Tuning a minibinder against an Edwardsiella phosphotransferase

The starting design is a 93-residue minibinder that lays its second strand along a strand of the target, a phosphotransferase from Edwardsiella. All structures and outcomes here come from computational prediction and may not reflect real binding.

Target sequence: MWGSIGAARGGRCGWGAAAGLGPTCYGTVDGWLLAGWLPGETLAPGALSMAQLAALVVRLHRLPPRLTSRSLRRYCAAYWAQLAPERRGFLAQRVHQRWQRRREPRPLKLALLHMDIHDGNLIGADGAVGLIDWEYAASGDIALDLAALSRNYALDGAGRAELVAAYCRQGGYRDAARLLQQLNRWLGWVDYMAWLWFELRWQQTQQPIYRRQADVLLRNLTQ

Starting binder: MKFTIQRVSKEDPEYKKAREAIENAEKNKRFVLKDAKGNQVEVFVYLKNGKLKMTVIAIDQSTLNLVSMKLARKAMHVLLKDKDFRKHFGIKD

Folding the sequences together gives this model.
């Protein structure tokens, strides 16, 4: 399902390139995204400060969005449908059903989201930073992108508050307390999506690290 | 326009020679193909003796097998329609 994000609607990939943040997108060929190469080197882990990460995300969120909302519930339902029966045990079914009944937070502000910002997707060249791996990009709530980033950087409550404060100081949003509250409301949704993603990666690759991550997330979601 | 396609994995004994041909070309450009499952390959296009050549490079043979000659050919045709690509390689309309 998410592979079609860059398909005939390939404007999501092209939005990053138009702003100088991502590679040129040439479209989809038999289900494969064809893109240009973003010159530069992957940044070392921890190369960007919280303020620098916030600045990057503010710059991204200033790009014009398409006015379509991302439905994480539908996305997760599609992932769930792909799981093998042995991974759909009692606890997994209860978590899935509970989250499918939840209402998603109403957006504070719509923007173009990357949804996968982490050190591995940051490319540095000549003092500038770009983003790669736009296959999850969508329009949605600015707080959702910040929640996903927070999980990718393993931020605790203090770290999330620092990120939001930096984001707001740089003009990303007017109300840091409201944005932080909204970010925290998205964390469970991010965990629910991540759990199912790791289940599918385990199923596809048989690498134990993905199963361990899926099991950790399922336990957390059960609580 | 006439072009040739080579597909190679980093495991192939011909990989080093394929990389040298790309690096020694007067003009080259790099691209990526990614599928929905996270598989990806590098795609290089370069000029040698007035001919366009495409080399698809995968990390291993199993990844390379996902990218057929037909898929590679379709990707090249998409690139050939791109104005900036044609300008870079000196291709006339």

The binder's R30, V32 and K34 form backbone hydrogen bonds with the target's W37, A35 and L33, and K34 adds a salt bridge to target D133. The binder's third helix covers target Y26, V29, W32 and L34, while the loop after the paired strand reaches toward target R201. Each step below makes substitutions in the binder and compares the result with the parent, the best design so far.

We begin with A36->E/D82->R, both in loops. A36 only grazes target G31, and D82 rests on target Y26. The variant is predicted to bind like the parent, which stays. E36 reaches target S4 and R82 still rests on Y26, so the new charges seem to find no useful partners.

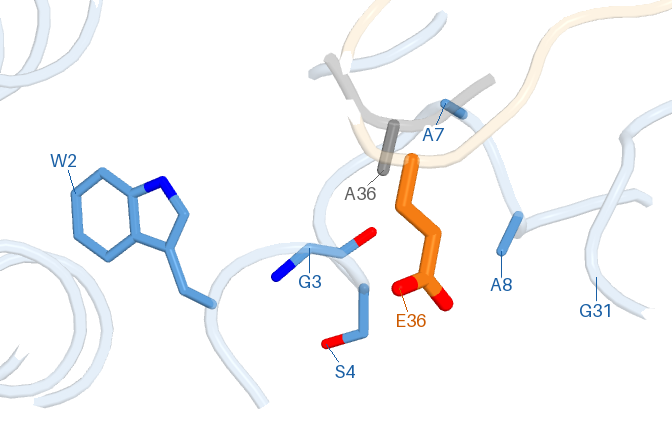
A36->E near target W2, S4 and G31, with the old side chain gray, the new one orange and target residues blue. Each close-up shows one of several predicted models, with close polar atoms joined by dashes; the description keeps to bonds found in a majority of the models.

F31->L/A36->V pairs a strand substitution, where F31 lies against target Y26 and A35, with another at the lightly engaged A36. In the model, the binder appears no better or worse. L31 keeps both contacts and adds target G36, and the backbone of V36 bonds to target R201, but neither substitution is kept.

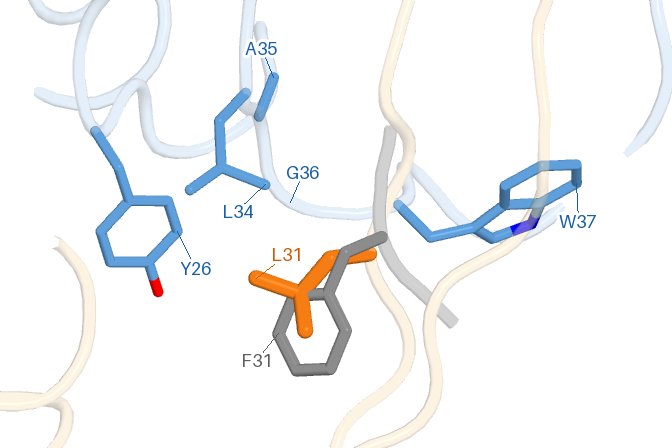
F31->L beside target Y26, A35 and G36.

A36->Q replaces the same alanine by itself. The computed comparison favors the variant, which becomes the parent. The backbone of Q36 hydrogen-bonds to target Y79, Y136 and W197, while its side chain lies on Y136 and bonds to the backbone of E135. Binder K34 also settles against target D133 and E135. Glutamine probably fits because it combines reach with a neutral amide that can donate hydrogen bonds, which glutamate's side chain cannot.

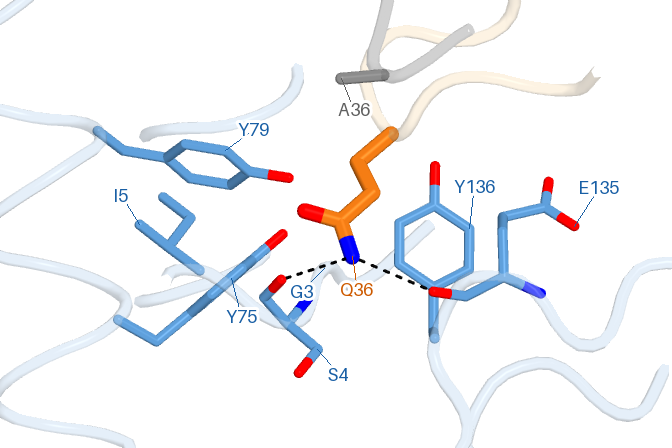
A36->Q among target Y75, Y79, E135 and Y136.

F31->L now comes alone, shrinking the side chain on target Y26 and A35. This variant should bind less tightly than the parent, and is dropped. Leucine touches the same two residues, but K34 loses its packing on the target's acidic pair and Q36 its bond to Y79. The cost may come from a small shift along the strand.

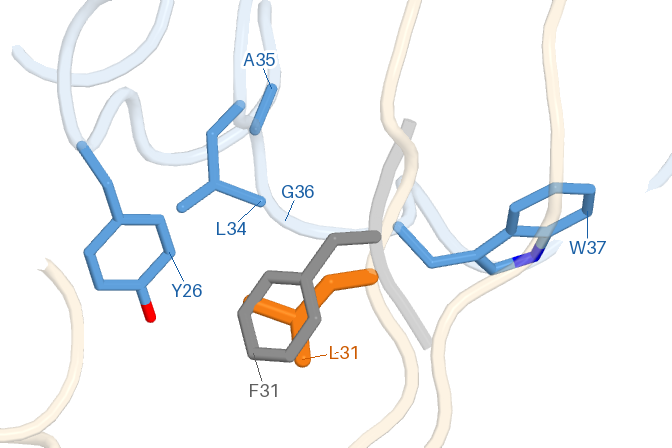
F31->L next to target Y26 and A35.

Consider K29->R/K34->Q. K29 just brushes target Y26, whereas K34 lies on target D133 and E135 and forms the salt bridge. Predicted affinity is lowered, so both lysines stay. R29 remains peripheral, and Q34 keeps only the backbone pairing, while Q36 loses bonds to target Y79 and E135. Removing a positive charge beside two acids is the likelier cause.

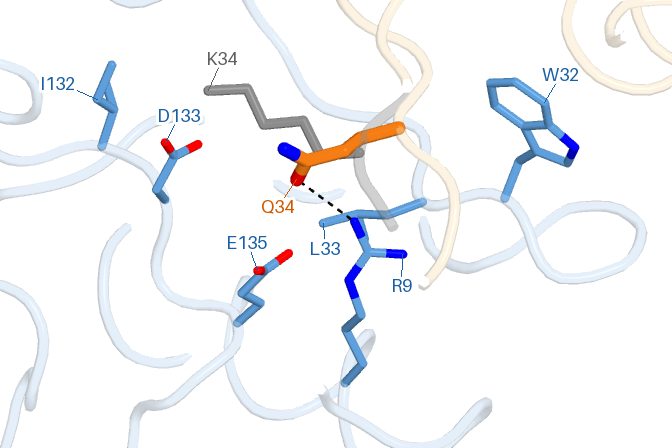
K34->Q near target L33, D133 and E135.

In K37->V/S62->A, the loop lysine bonds to target Q82 and, through its backbone, R201, while S62 in the second helix has no lasting contact. Set against the parent, modelled binding is superior, and both substitutions carry forward. V37 keeps the backbone bond and nestles against target Y79 and L200. Q36 gains a bond to target Y75 but slips off Y136. A nonpolar side chain plausibly suits this greasy patch, although a contribution from A62, still away from the target, cannot be excluded.

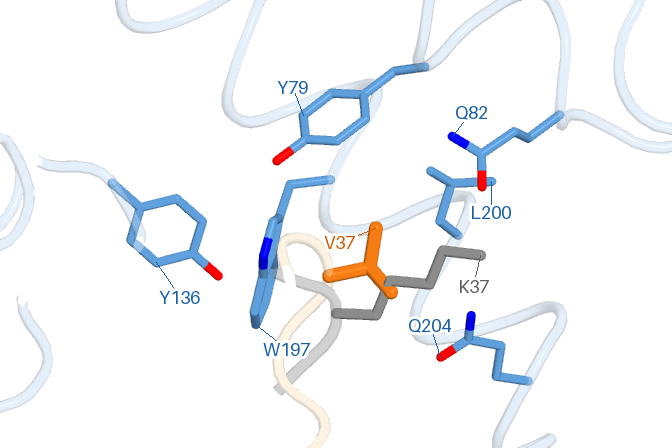
K37->V among target Y79, Q82 and L200.

Next is N39->H/D84->E. The loop residue N39 sits on target W32 and hydrogen-bonds to R201 and Q204, while D84 in the fourth helix has no consistent partner. The variant is predicted to bind far worse and is discarded. H39 loses both bonds and scarcely meets W32, E84 finds no partner, and Q36 loses its bonds to target Y75, Y79 and E135. The bulkier ring may unseat the whole loop.

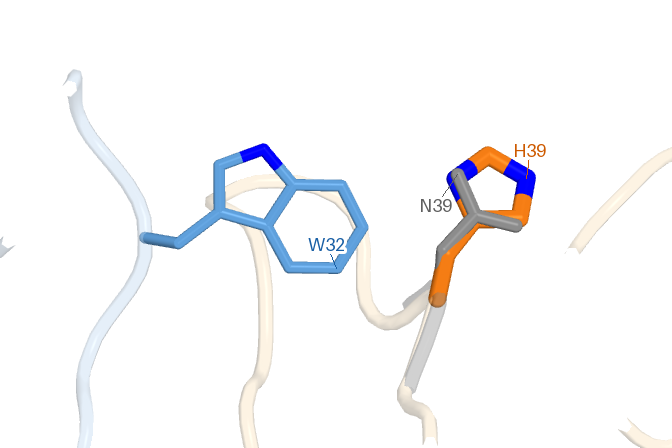
N39->H beside target W32, with the old binder laid onto the new pose.

K34->R/Q36->A changes the salt-bridging lysine and the glutamine bonded to target Y75, Y79 and E135. In the model, this leaves the binder much worse at binding, and the parent stands. R34 preserves the bridge to D133 but leaves E135. A36 touches only target M1, and binder V37 and N39 lose some packing. Given the earlier gain from glutamine, its removal is the main suspect.

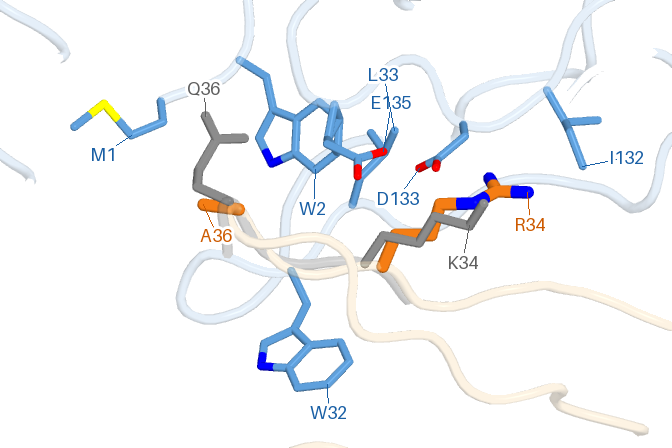
K34->R/Q36->A near target M1, D133 and E135.

V32->A/D84->N trims a valine that packs and pairs with target A35, and neutralizes the unpartnered D84. The computed comparison goes against the variant, which is set aside. A32 holds the backbone pairing but now touches target W37 in place of A35, and N84 stays unengaged. Less nonpolar surface on the strand could explain the loss, as could the missing charge.

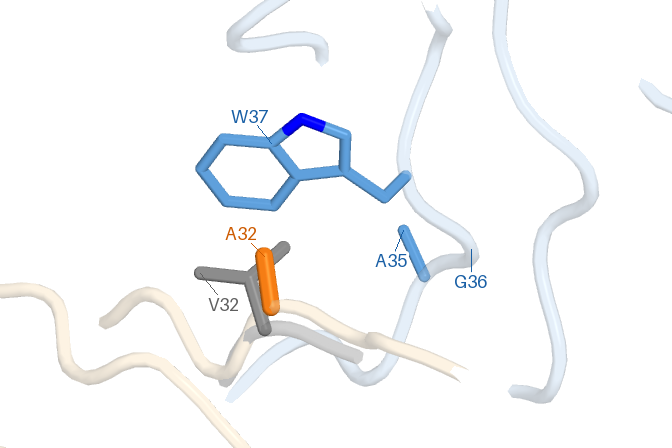
V32->A beside target A35, G36 and W37.

R30->V alters the end of the paired strand, where arginine both lies on target W37 and bonds to its backbone. The variant should bind as well as the parent, which is retained. V30 still touches W37 but lacks the backbone bond, suggesting that this end of the pairing is forgiving.

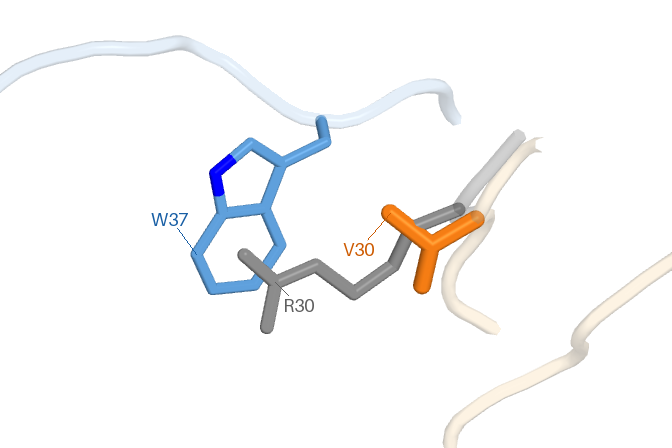
R30->V against target W37.

Take K83->E, a charge reversal at a fourth-helix position with no stable target contact. Predicted affinity is neither raised nor lowered, and lysine stays. E83 is just as detached, which probably explains the indifference.

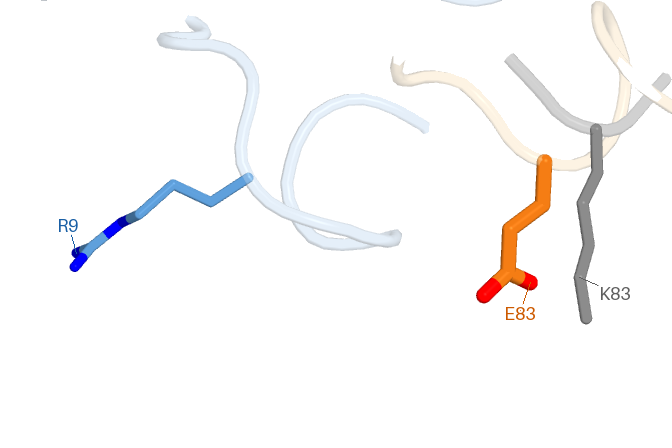
K83->E with target R9.

D35->N/Q36->A changes the loop aspartate resting on target W32 and again removes the hydrogen-bonding glutamine. Modelled binding is far inferior to the parent's, so the pair is rejected. N35 still rests on W32, but A36 touches only target M1, and V37 and N39 lose packing as before. Two large losses sharing this substitution suggest that Q36 anchors the loop.

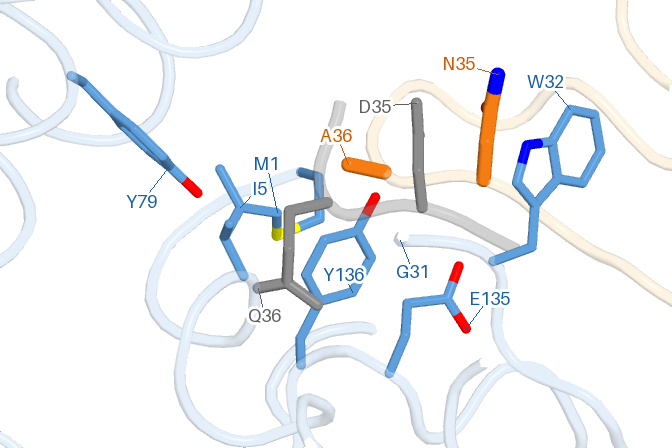
D35->N/Q36->A near target M1, W32, Y79 and E135.

F31->E/G38->Y puts a charge on the target's Y26 and A35 patch and enlarges a loop glycine that skims target Y136, W197 and R201. The variant is predicted to bind far worse and goes no further. The model cannot place it reliably, so there are no new contacts to read. Burying an acid or crowding the glycine's space could each be responsible.

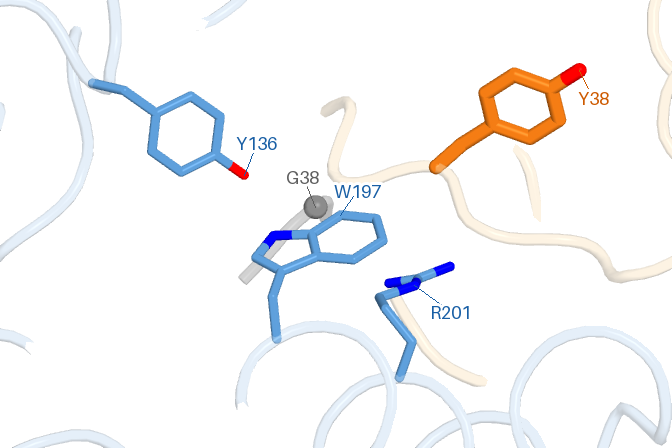
G38->Y near target Y136, W197 and R201, with the variant laid onto the earlier design's pose.

K83->A/D84->A strips two charges, neither in regular contact with the target. The modelled binder appears worse at binding, and the parent remains. Neither alanine engages, and binder L71 loses its touch on target D30. The contacts do not really explain this result, though every variant replacing D84 has fared worse, always alongside another substitution.

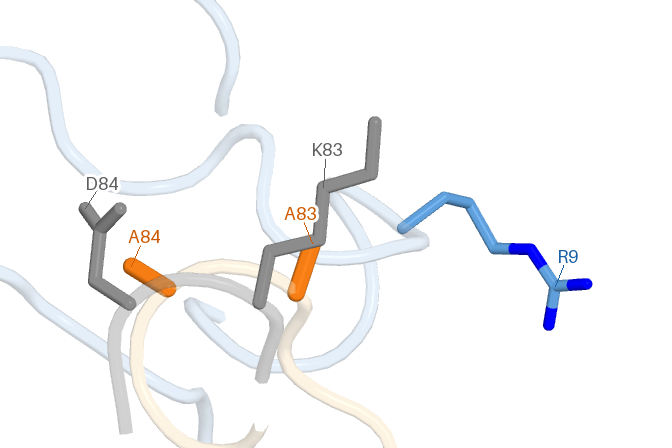
K83->A/D84->A with target R9.

F31->L/L33->I changes two nonpolar strand residues, the first on target Y26 and A35, the second on target W32 and L34. The computed comparison is a tie, so neither is adopted. Both sets of contacts survive, L31 also reaches target L34, and Q36 returns to target Y136. The patch seems to accept this reshuffling of hydrophobic shapes.

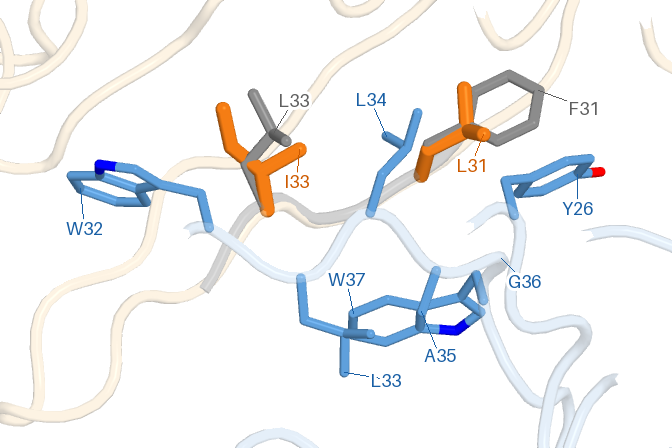
F31->L/L33->I against target Y26, W32, L34 and A35.

V37->W enlarges the side chain on target Y79 and L200. The variant should bind about as tightly as the parent, and valine stays. The binder's tryptophan spreads onto target W197, R201 and Q204, but Q36 loses its bond to Y75 and bonds differently to Y79. The extra surface may be offset by disturbing this neighbor.

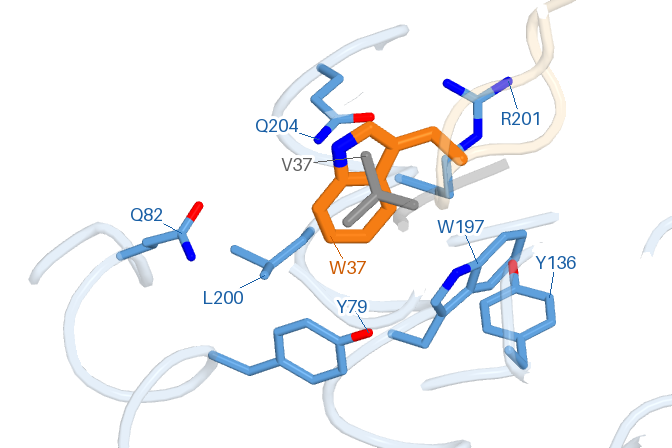
V37->W among target Y79, W197, L200, R201 and Q204.

Now consider F31->L/V32->W, where F31 touches target Y26 and A35, and V32 packs and pairs with A35. Predicted affinity is raised, making this the new parent. L31 keeps its contacts, and the binder's W32 retains the backbone pairing while lying against target W37. Q36 trades its bond to target Y75 for packing on Y136. Alanine at position 32 also touched W37, so the broad ring may be what matters, although tryptophan is never tested without L31.

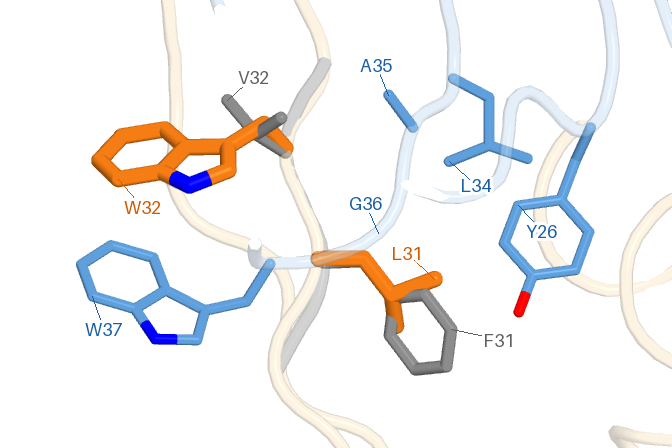
F31->L/V32->W beside target Y26, A35 and W37.

K34->E/D35->L reverses the charge facing target D133 and E135 and makes the residue on target W32 nonpolar. Against the parent, modelled binding is far inferior, and the pair is dropped. L35 stays on W32 and E34 keeps the backbone pairing, but its acid now sits close to D133. Q36 and N39 lose bonds to target Y79 and Q204, respectively. Charge repulsion is the likely culprit.

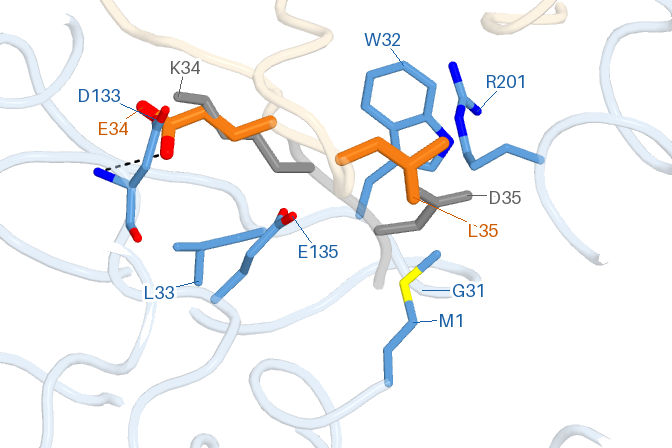
K34->E/D35->L near target W32, D133 and E135.

The best design overall carries F31->L/V32->W/A36->Q/K37->V/S62->A. It is predicted to bind far better than the start, with a confidently modelled interface in which binder D82 and D84 also form salt bridges to target R12.

Final binder: MKFTIQRVSKEDPEYKKAREAIENAEKNKRLWLKDQVGNQVEVFVYLKNGKLKMTVIAIDQATLNLVSMKLARKAMHVLLKDKDFRKHFGIKD

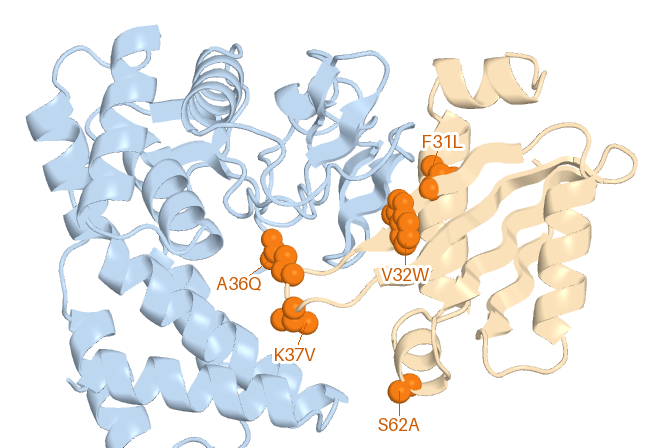
The whole final complex, with the target pale blue, the binder pale orange and side chains that differ from the start as orange spheres.

For this target, the predictions favor a strand paired through binder positions 32 and 34, with nonpolar side chains at 31 and 33 and, alongside L31, a large aromatic at 32. They favor lysine at 34 facing target D133, glutamine at 36 among the target's tyrosines, and a hydrophobic residue at 37, where valine is enough. The nonpolar face of the third helix, on target Y26, V29, W32 and L34, is present from start to finish but goes untested.

Binder positions 30 and 83 look tolerant. The predictions argue against alanine at 36 and against neutralizing or reversing the charge at 34. On the less certain evidence of paired substitutions, they also favor keeping G38, N39 and D84 and avoiding an acid at 31.